The target is a HEPN domain-containing protein from Methylobacterium.

Target sequence: MSGASDPGDWIEKARQDARSARRLLADPPELEDAAFHVHQAVEKAAKALLVADGIRYPRGRGAGHDLVALARLIPTTHPLHAPASRLSDLTPWATAFRYPVDDPLTSEPLPTTEEIVRRLVETEMFVEAVARQVGATR

Starting nanobody, numbered sequentially along the chain: QVQLQESGGGLVQPGGSLRLSCAASGSVSSIISEGWYRQPPGKQREWVATIAKNGKIHYADSVKGRFAISRDNAKNTVYLQMNDLKPEDTAVYYCNAFSKPGTSWGQGTQVTVSS

Here is the predicted structure of the unmutated complex.
Amino acid sequence: MSGASDPGDWIEKARQDARSARRLLADPPELEDAAFHVHQAVEKAAKALLVADGIRYPRGRGAGHDLVALARLIPTTHPLHAPASRLSDLTPWATAFRYPVDDPLTSEPLPTTEEIVRRLVETEMFVEAVARQVGATR
Amino acid sequence: QVQLQESGGGLVQPGGSLRLSCAASGSVSSIISEGWYRQPPGKQREWVATIAKNGKIHYADSVKGRFAISRDNAKNTVYLQMNDLKPEDTAVYYCNAFSKPGTSWGQGTQVTVSS
């Protein structure tokens, strides 16, 4: 099994995103790009879990970036439901900082270095917890 | 690489206080931020507090006003002062250090809040 139907391939991609975020937080930090990669790591780890459990998720253009929607597909009795739900507030990090904004009053606030570090640590724990669940340990 | 050693856990009654310590050794100059996490019984590890290299401090909502994180740079030690402890604060507390090559964790110290 390989590609989008292989939980292990999703986990490896999630790990690549987490590593990218960590590098981007070195001095000088690139906060917007780091936040994007944190989001991407969560998305891919959540998809790994859903694929491993045979749960379908939306696949259209832009549809996979909604971490709230992905987290809701995880059964509430699953031990990883709560971690995924806590991380789902990162949904805006997929697109909010990629382009100049036309109206700063409606823009997502730029996260601090400290917030991104905290969320990356939380994300790394989630990625590895999913990896253990789906048998993709290092 | 960074090594971390926690201490200061124990049994305390509701409303009581504890002070946790986390001594860092090794490549301490590579640390970008340090923090405390906790793992309640039967739950996943959750964030408690962070102190950045520049001294900025952040807390989880559930502990704001009750817990205080601080750092003694001369001793390479981070502290967590925990006041007004509640039964839901019962957990294994882990310190961590975020650095460029990776995140380091201590072995954890048990805090139990029970009458």

All structures and effects on binding described here come from computational prediction, not from laboratory measurement.

## Mutant 1: positions 98 and 100

Q: With leucine in place of Phe98 and aspartate in place of Lys100, both in the binder's CDR3, would the complex be more or less stable?

A: Far less stable, by prediction, so the starting design remains the incumbent, the best so far. Phe98 lies against the target's Arg22, Leu25, Val117, Leu120 and Val121, and Lys100 touches its Ala26. The mutant has no reliable placement on the target, and the two changes cannot be judged separately here.

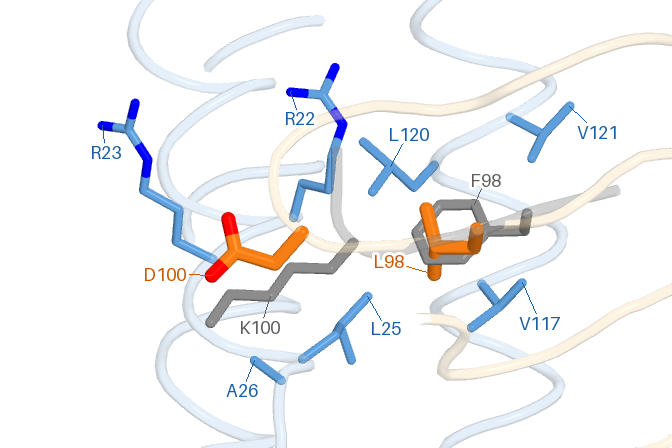
Leucine replaces Phe98 and aspartate replaces Lys100 near the target's Arg22, Leu25, Ala26 and Val117, with old side chains gray, new ones orange and target residues blue. These views use one predicted model apiece and draw its polar contacts as dashes; the discussion ignores those that don't recur across predictions.

## Mutant 2: position 98

Q: How might the binder be expected to fare with only leucine in place of Phe98?

A: Poorer binding is expected, and the incumbent stays. Again the binding geometry is uncertain. Leucine is hydrophobic but smaller and branched, and probably cannot cover this largely nonpolar patch as a flat ring does.

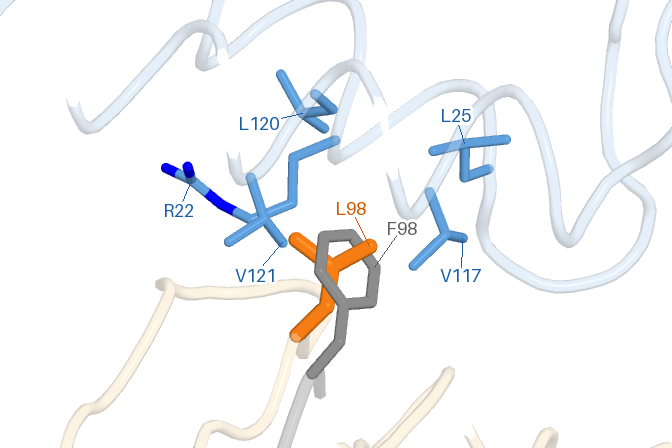
Leucine replaces Phe98 beside the target's Arg22, Leu25, Val117, Leu120 and Val121.

## Mutant 3: positions 99 and 100

Q: Would you keep or drop a mutant with threonine in place of Ser99 and phenylalanine in place of Lys100?

A: Keep it; predicted binding improves, and it becomes the incumbent. Thr99 retains serine's backbone hydrogen bond to the target's Arg22. Phe100 touches the target's Leu25 as well as Ala26, nonpolar neighbours that plausibly suit a ring better than a charged chain, though neither change is tested alone. The gain comes despite the binder's His58 leaving Glu114, Phe98 leaving Leu25, and Gly102 losing its backbone hydrogen bond to Arg22.

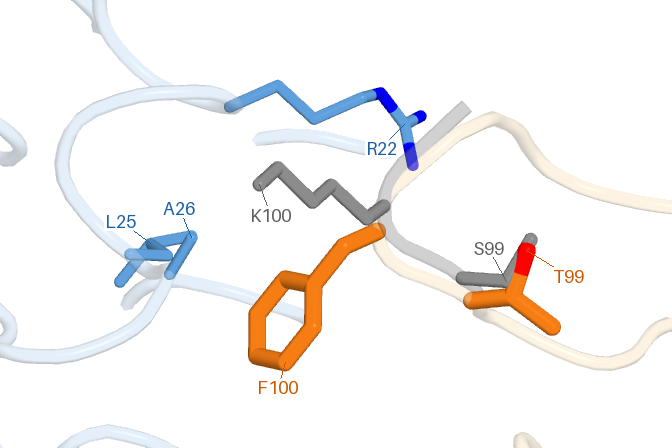
Threonine replaces Ser99 and phenylalanine replaces Lys100 by the target's Arg22, Leu25 and Ala26.

## Mutant 4: position 50

Q: How much affinity does the binder retain with glutamine in place of Thr50, in CDR2?

A: About as much as the incumbent, by prediction, and the change is not adopted. Thr50 only grazes the target's Arg118, while the longer glutamine hydrogen-bonds to the backbone of Glu114. That bond may simply repay the cost of taking polar groups out of water.

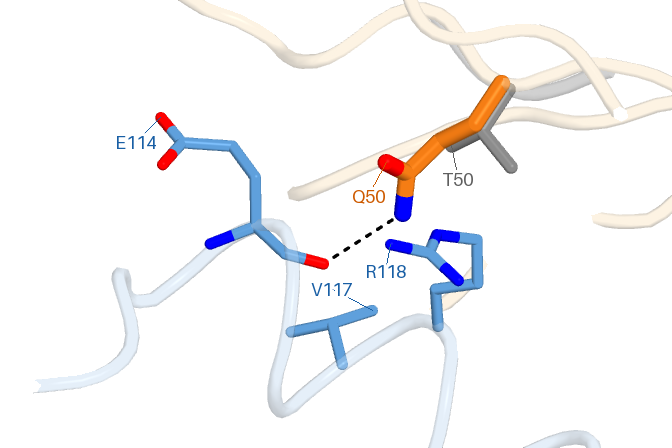
Glutamine replaces Thr50 near the target's Glu114, Val117 and Arg118.

## Mutant 5: position 32

Q: If you tried phenylalanine in place of Ile32, in CDR1, what would you anticipate?

A: A predicted improvement, making this the new incumbent. Ile32 has no consistent contact with the target, whereas Phe32 rests on the helix bearing Thr113, Glu114 and Val117. The longer, broader side chain probably buries surface that isoleucine cannot reach.

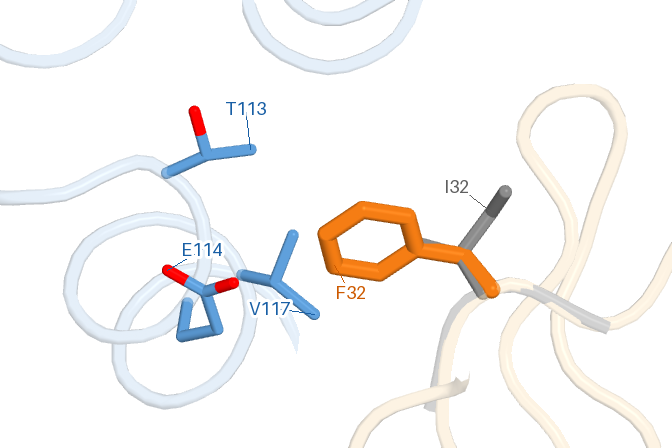
Phenylalanine replaces Ile32 next to the target's Thr113, Glu114 and Val117.

## Mutant 6: positions 52 and 98

Q: How is binding affected by isoleucine in place of Ala52, in CDR2, together with leucine in place of Phe98?

A: Very negatively, in the prediction, so both are discarded. Ala52 brushes the target's Glu114, and Phe98 covers its Arg22, Val117, Leu120 and Val121. The mutant finds no dependable docking position. Leu98 is already unfavorable alone, so the effect of Ile52 remains unknown.

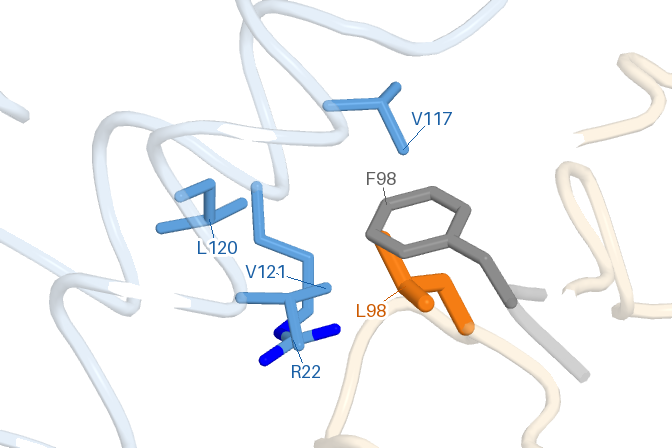
Leucine replaces Phe98 among the target's Arg22, Val117, Leu120 and Val121.

## Mutant 7: position 58

Q: If phenylalanine went in place of the binder's His58, in CDR2, would the complex be more or less stable?

A: About equally stable, as modelled, and histidine stays. In the incumbent, His58 leans on the target's Arg118; Phe58 leans on Glu114 instead. Trading one charged neighbour for another seems to offer the nonpolar ring no advantage.

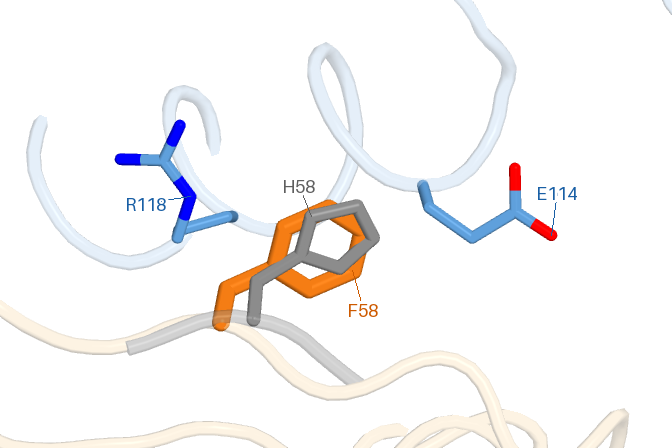
Phenylalanine replaces His58 near the target's Glu114 and Arg118.

## Mutant 8: positions 56 and 102

Q: How might the binder be expected to fare with arginine in place of both Lys56, in CDR2, and Gly102, in CDR3?

A: Much poorer binding is expected, and neither change is kept. Lys56 lightly touches the target's Glu114, and Gly102 its Arg22. The mutant cannot be placed with confidence. Arg102 could repel Arg22 or strain a loop that needs glycine's flexibility, but Arg56 cannot be ruled out as a cause.

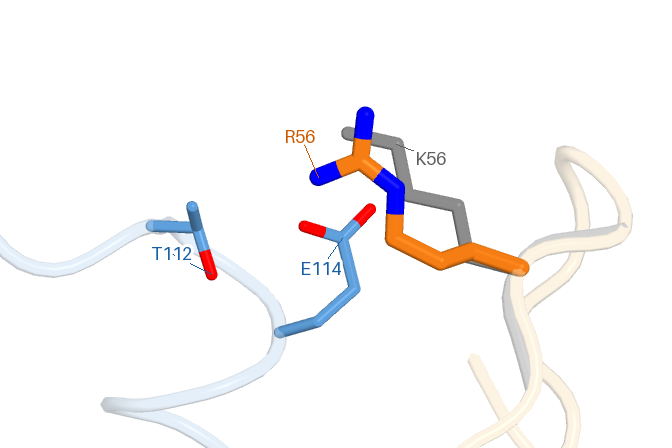
Arginine replaces Lys56 near the target's Thr112 and Glu114, with the mutant overlaid on the incumbent's pose.

## Mutant 9: position 98

Q: Would you keep or drop a mutant with glutamate in place of Phe98?

A: Drop it; predicted binding suffers badly, and no trustworthy arrangement of the complex emerges. The target's Arg22 might look like a salt-bridge partner, but the ring also covers Val117, Leu120 and Val121. Glutamate gives up that broad contact and would probably bury a charge against nonpolar side chains.

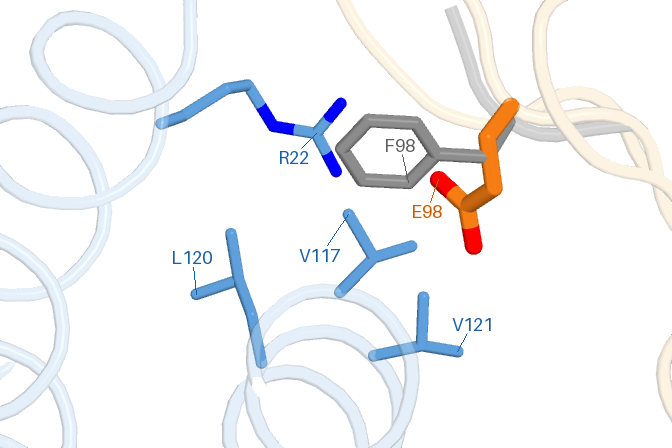
Glutamate replaces Phe98 by the target's Arg22, Val117, Leu120 and Val121, overlaid on the incumbent's pose.

## Mutant 10: positions 54 and 100

Q: How much affinity does the binder retain with tyrosine in place of Asn54, in CDR2, and arginine in place of Phe100?

A: Far less, by prediction, so the incumbent stands. Asn54 hydrogen-bonds to the target's Glu114, while Tyr54 makes no lasting contact. Arg100 still touches the target's Ala26 but lets go of Leu25, and the binder's Phe32 loses Glu114. Either change could account for the decline.

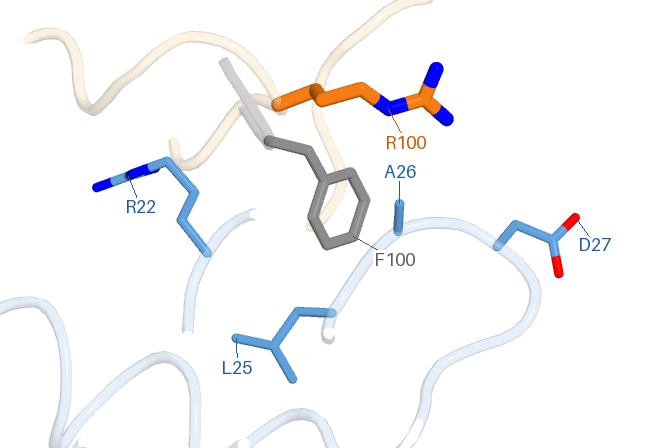
Arginine replaces Phe100 near the target's Arg22, Leu25, Ala26 and Asp27.

## Mutant 11: position 101

Q: If you tried alanine in place of Pro101, in CDR3, what would you anticipate?

A: Essentially no change in predicted binding, and proline is retained. Both residues merely skim the target's Arg22, and the loop apparently does not depend on proline's rigidity.

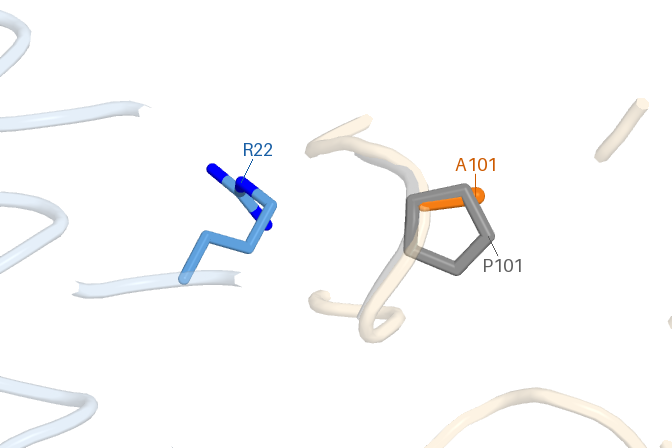
Alanine replaces Pro101 near the target's Arg22.

## Mutant 12: position 100

Q: How is binding affected by tyrosine in place of Phe100?

A: Very negatively, according to the prediction, so phenylalanine stays. Tyr100 keeps the contacts with the target's Leu25 and Ala26 and adds a hydrogen bond to the Leu25 backbone, while the binder's Phe32 loses Glu114. Accommodating the hydroxyl may shift the binder, but the contacts do not explain so large a drop.

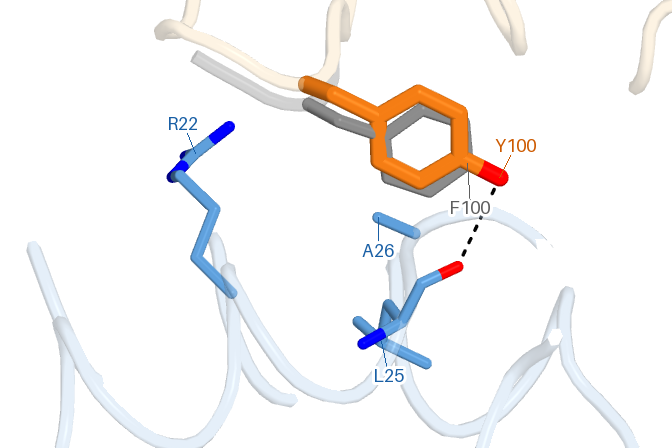
Tyrosine replaces Phe100 beside the target's Arg22, Leu25 and Ala26.

## Mutant 13: positions 98 and 103

Q: With isoleucine in place of Phe98 and alanine in place of Thr103, both in CDR3, would the complex be more or less stable?

A: Far less stable, as computed, and both changes are set aside. No convincing binding mode is found. Isoleucine lacks the ring that covers the target's nonpolar patch, and alanine lacks the hydroxyl that lets Thr103 hydrogen-bond to the target's Arg22. Both losses may contribute.

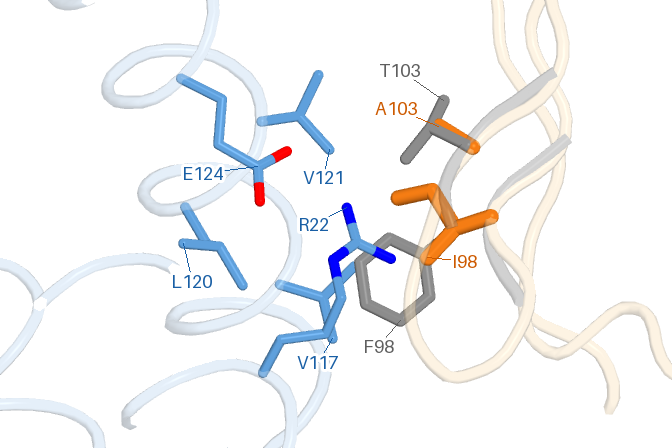
Isoleucine replaces Phe98 and alanine replaces Thr103 near the target's Arg22, Val117, Val121 and Glu124, overlaid on the incumbent's pose.

## Mutant 14: positions 33 and 52

Q: How might the binder be expected to fare with glycine in place of Ser33, in CDR1, and threonine in place of Ala52?

A: Much poorer binding is expected, and the incumbent is unchanged. Gly33 gives up serine's faint contact with the target's Val117. Thr52 sits more fully against the target's Glu114 than alanine does, but the binder's Asn54 loses its hydrogen bond to that glutamate. Crowding by threonine or a looser CDR1 could be responsible.

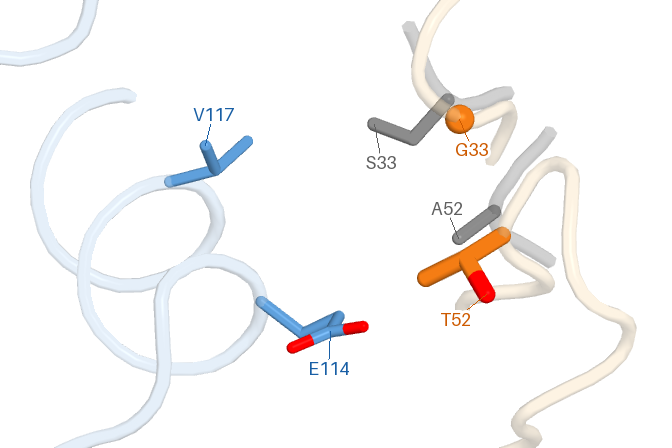
Glycine replaces Ser33 and threonine replaces Ala52 near the target's Glu114 and Val117.

## Mutant 15: position 33

Q: Would you keep or drop a mutant with methionine in place of Ser33?

A: Keep it; predicted binding improves, and it becomes the incumbent. Where serine hardly reaches the target's Val117, methionine lies against both Val117 and Glu114. Its long, flexible, nonpolar chain probably fills space next to the binder's Phe32.

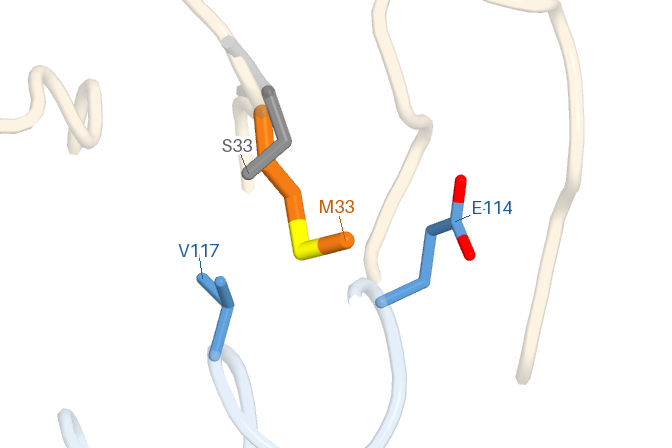
Methionine replaces Ser33 beside the target's Glu114 and Val117.

## What this target wants

The best design carries Phe32, Met33, Thr99 and Phe100. It has a confidently modelled interface and is predicted to bind far better than the starting nanobody.

Final sequence: QVQLQESGGGLVQPGGSLRLSCAASGSVSSIFMEGWYRQPPGKQREWVATIAKNGKIHYADSVKGRFAISRDNAKNTVYLQMNDLKPEDTAVYYCNAFTFPGTSWGQGTQVTVSS

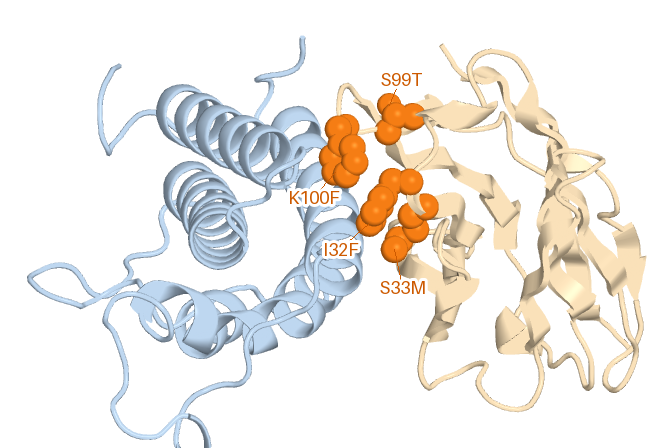
The whole final complex shows the target in pale blue and the binder in pale orange, with side chains that differ from the start as orange spheres.

The predictions favor broad nonpolar coverage of the target's helices. The binder's Phe98 anchors it on Arg22, Val117, Leu120 and Val121, and every mutant lacking that ring fares worse. Large nonpolar side chains at binder positions 32 and 33 extend the coverage over Thr113, Glu114 and Val117, and phenylalanine at 100 suits the target's Leu25 and Ala26.

The favored design also supplies polar partners for the target's charges. The binder's Thr103 and the backbone of Thr99 hydrogen-bond to Arg22, while Asn54 hydrogen-bonds to Glu114 and Lys56 forms a salt bridge with it.

The framework contributes too, though no mutant tests it. Its Tyr37, Arg45 and Trp105 together cover the target's Val121 and Met125, Trp47 meets Arg118, Gln44 touches Leu80 and Pro83, and Glu46 pairs with Arg86.

The predictions argue against leucine or glutamate at binder position 98 and tyrosine at 100. Larger residues at 52 and 54, arginine at 56, 100 or 102, aspartate at 100, Gly33, Ile98 and Ala103 are suspect, but appear only in paired changes. The changes tried at 50, 58 and 101 make little difference. For this target, the predictions favor added nonpolar contact over an extra hydrogen bond.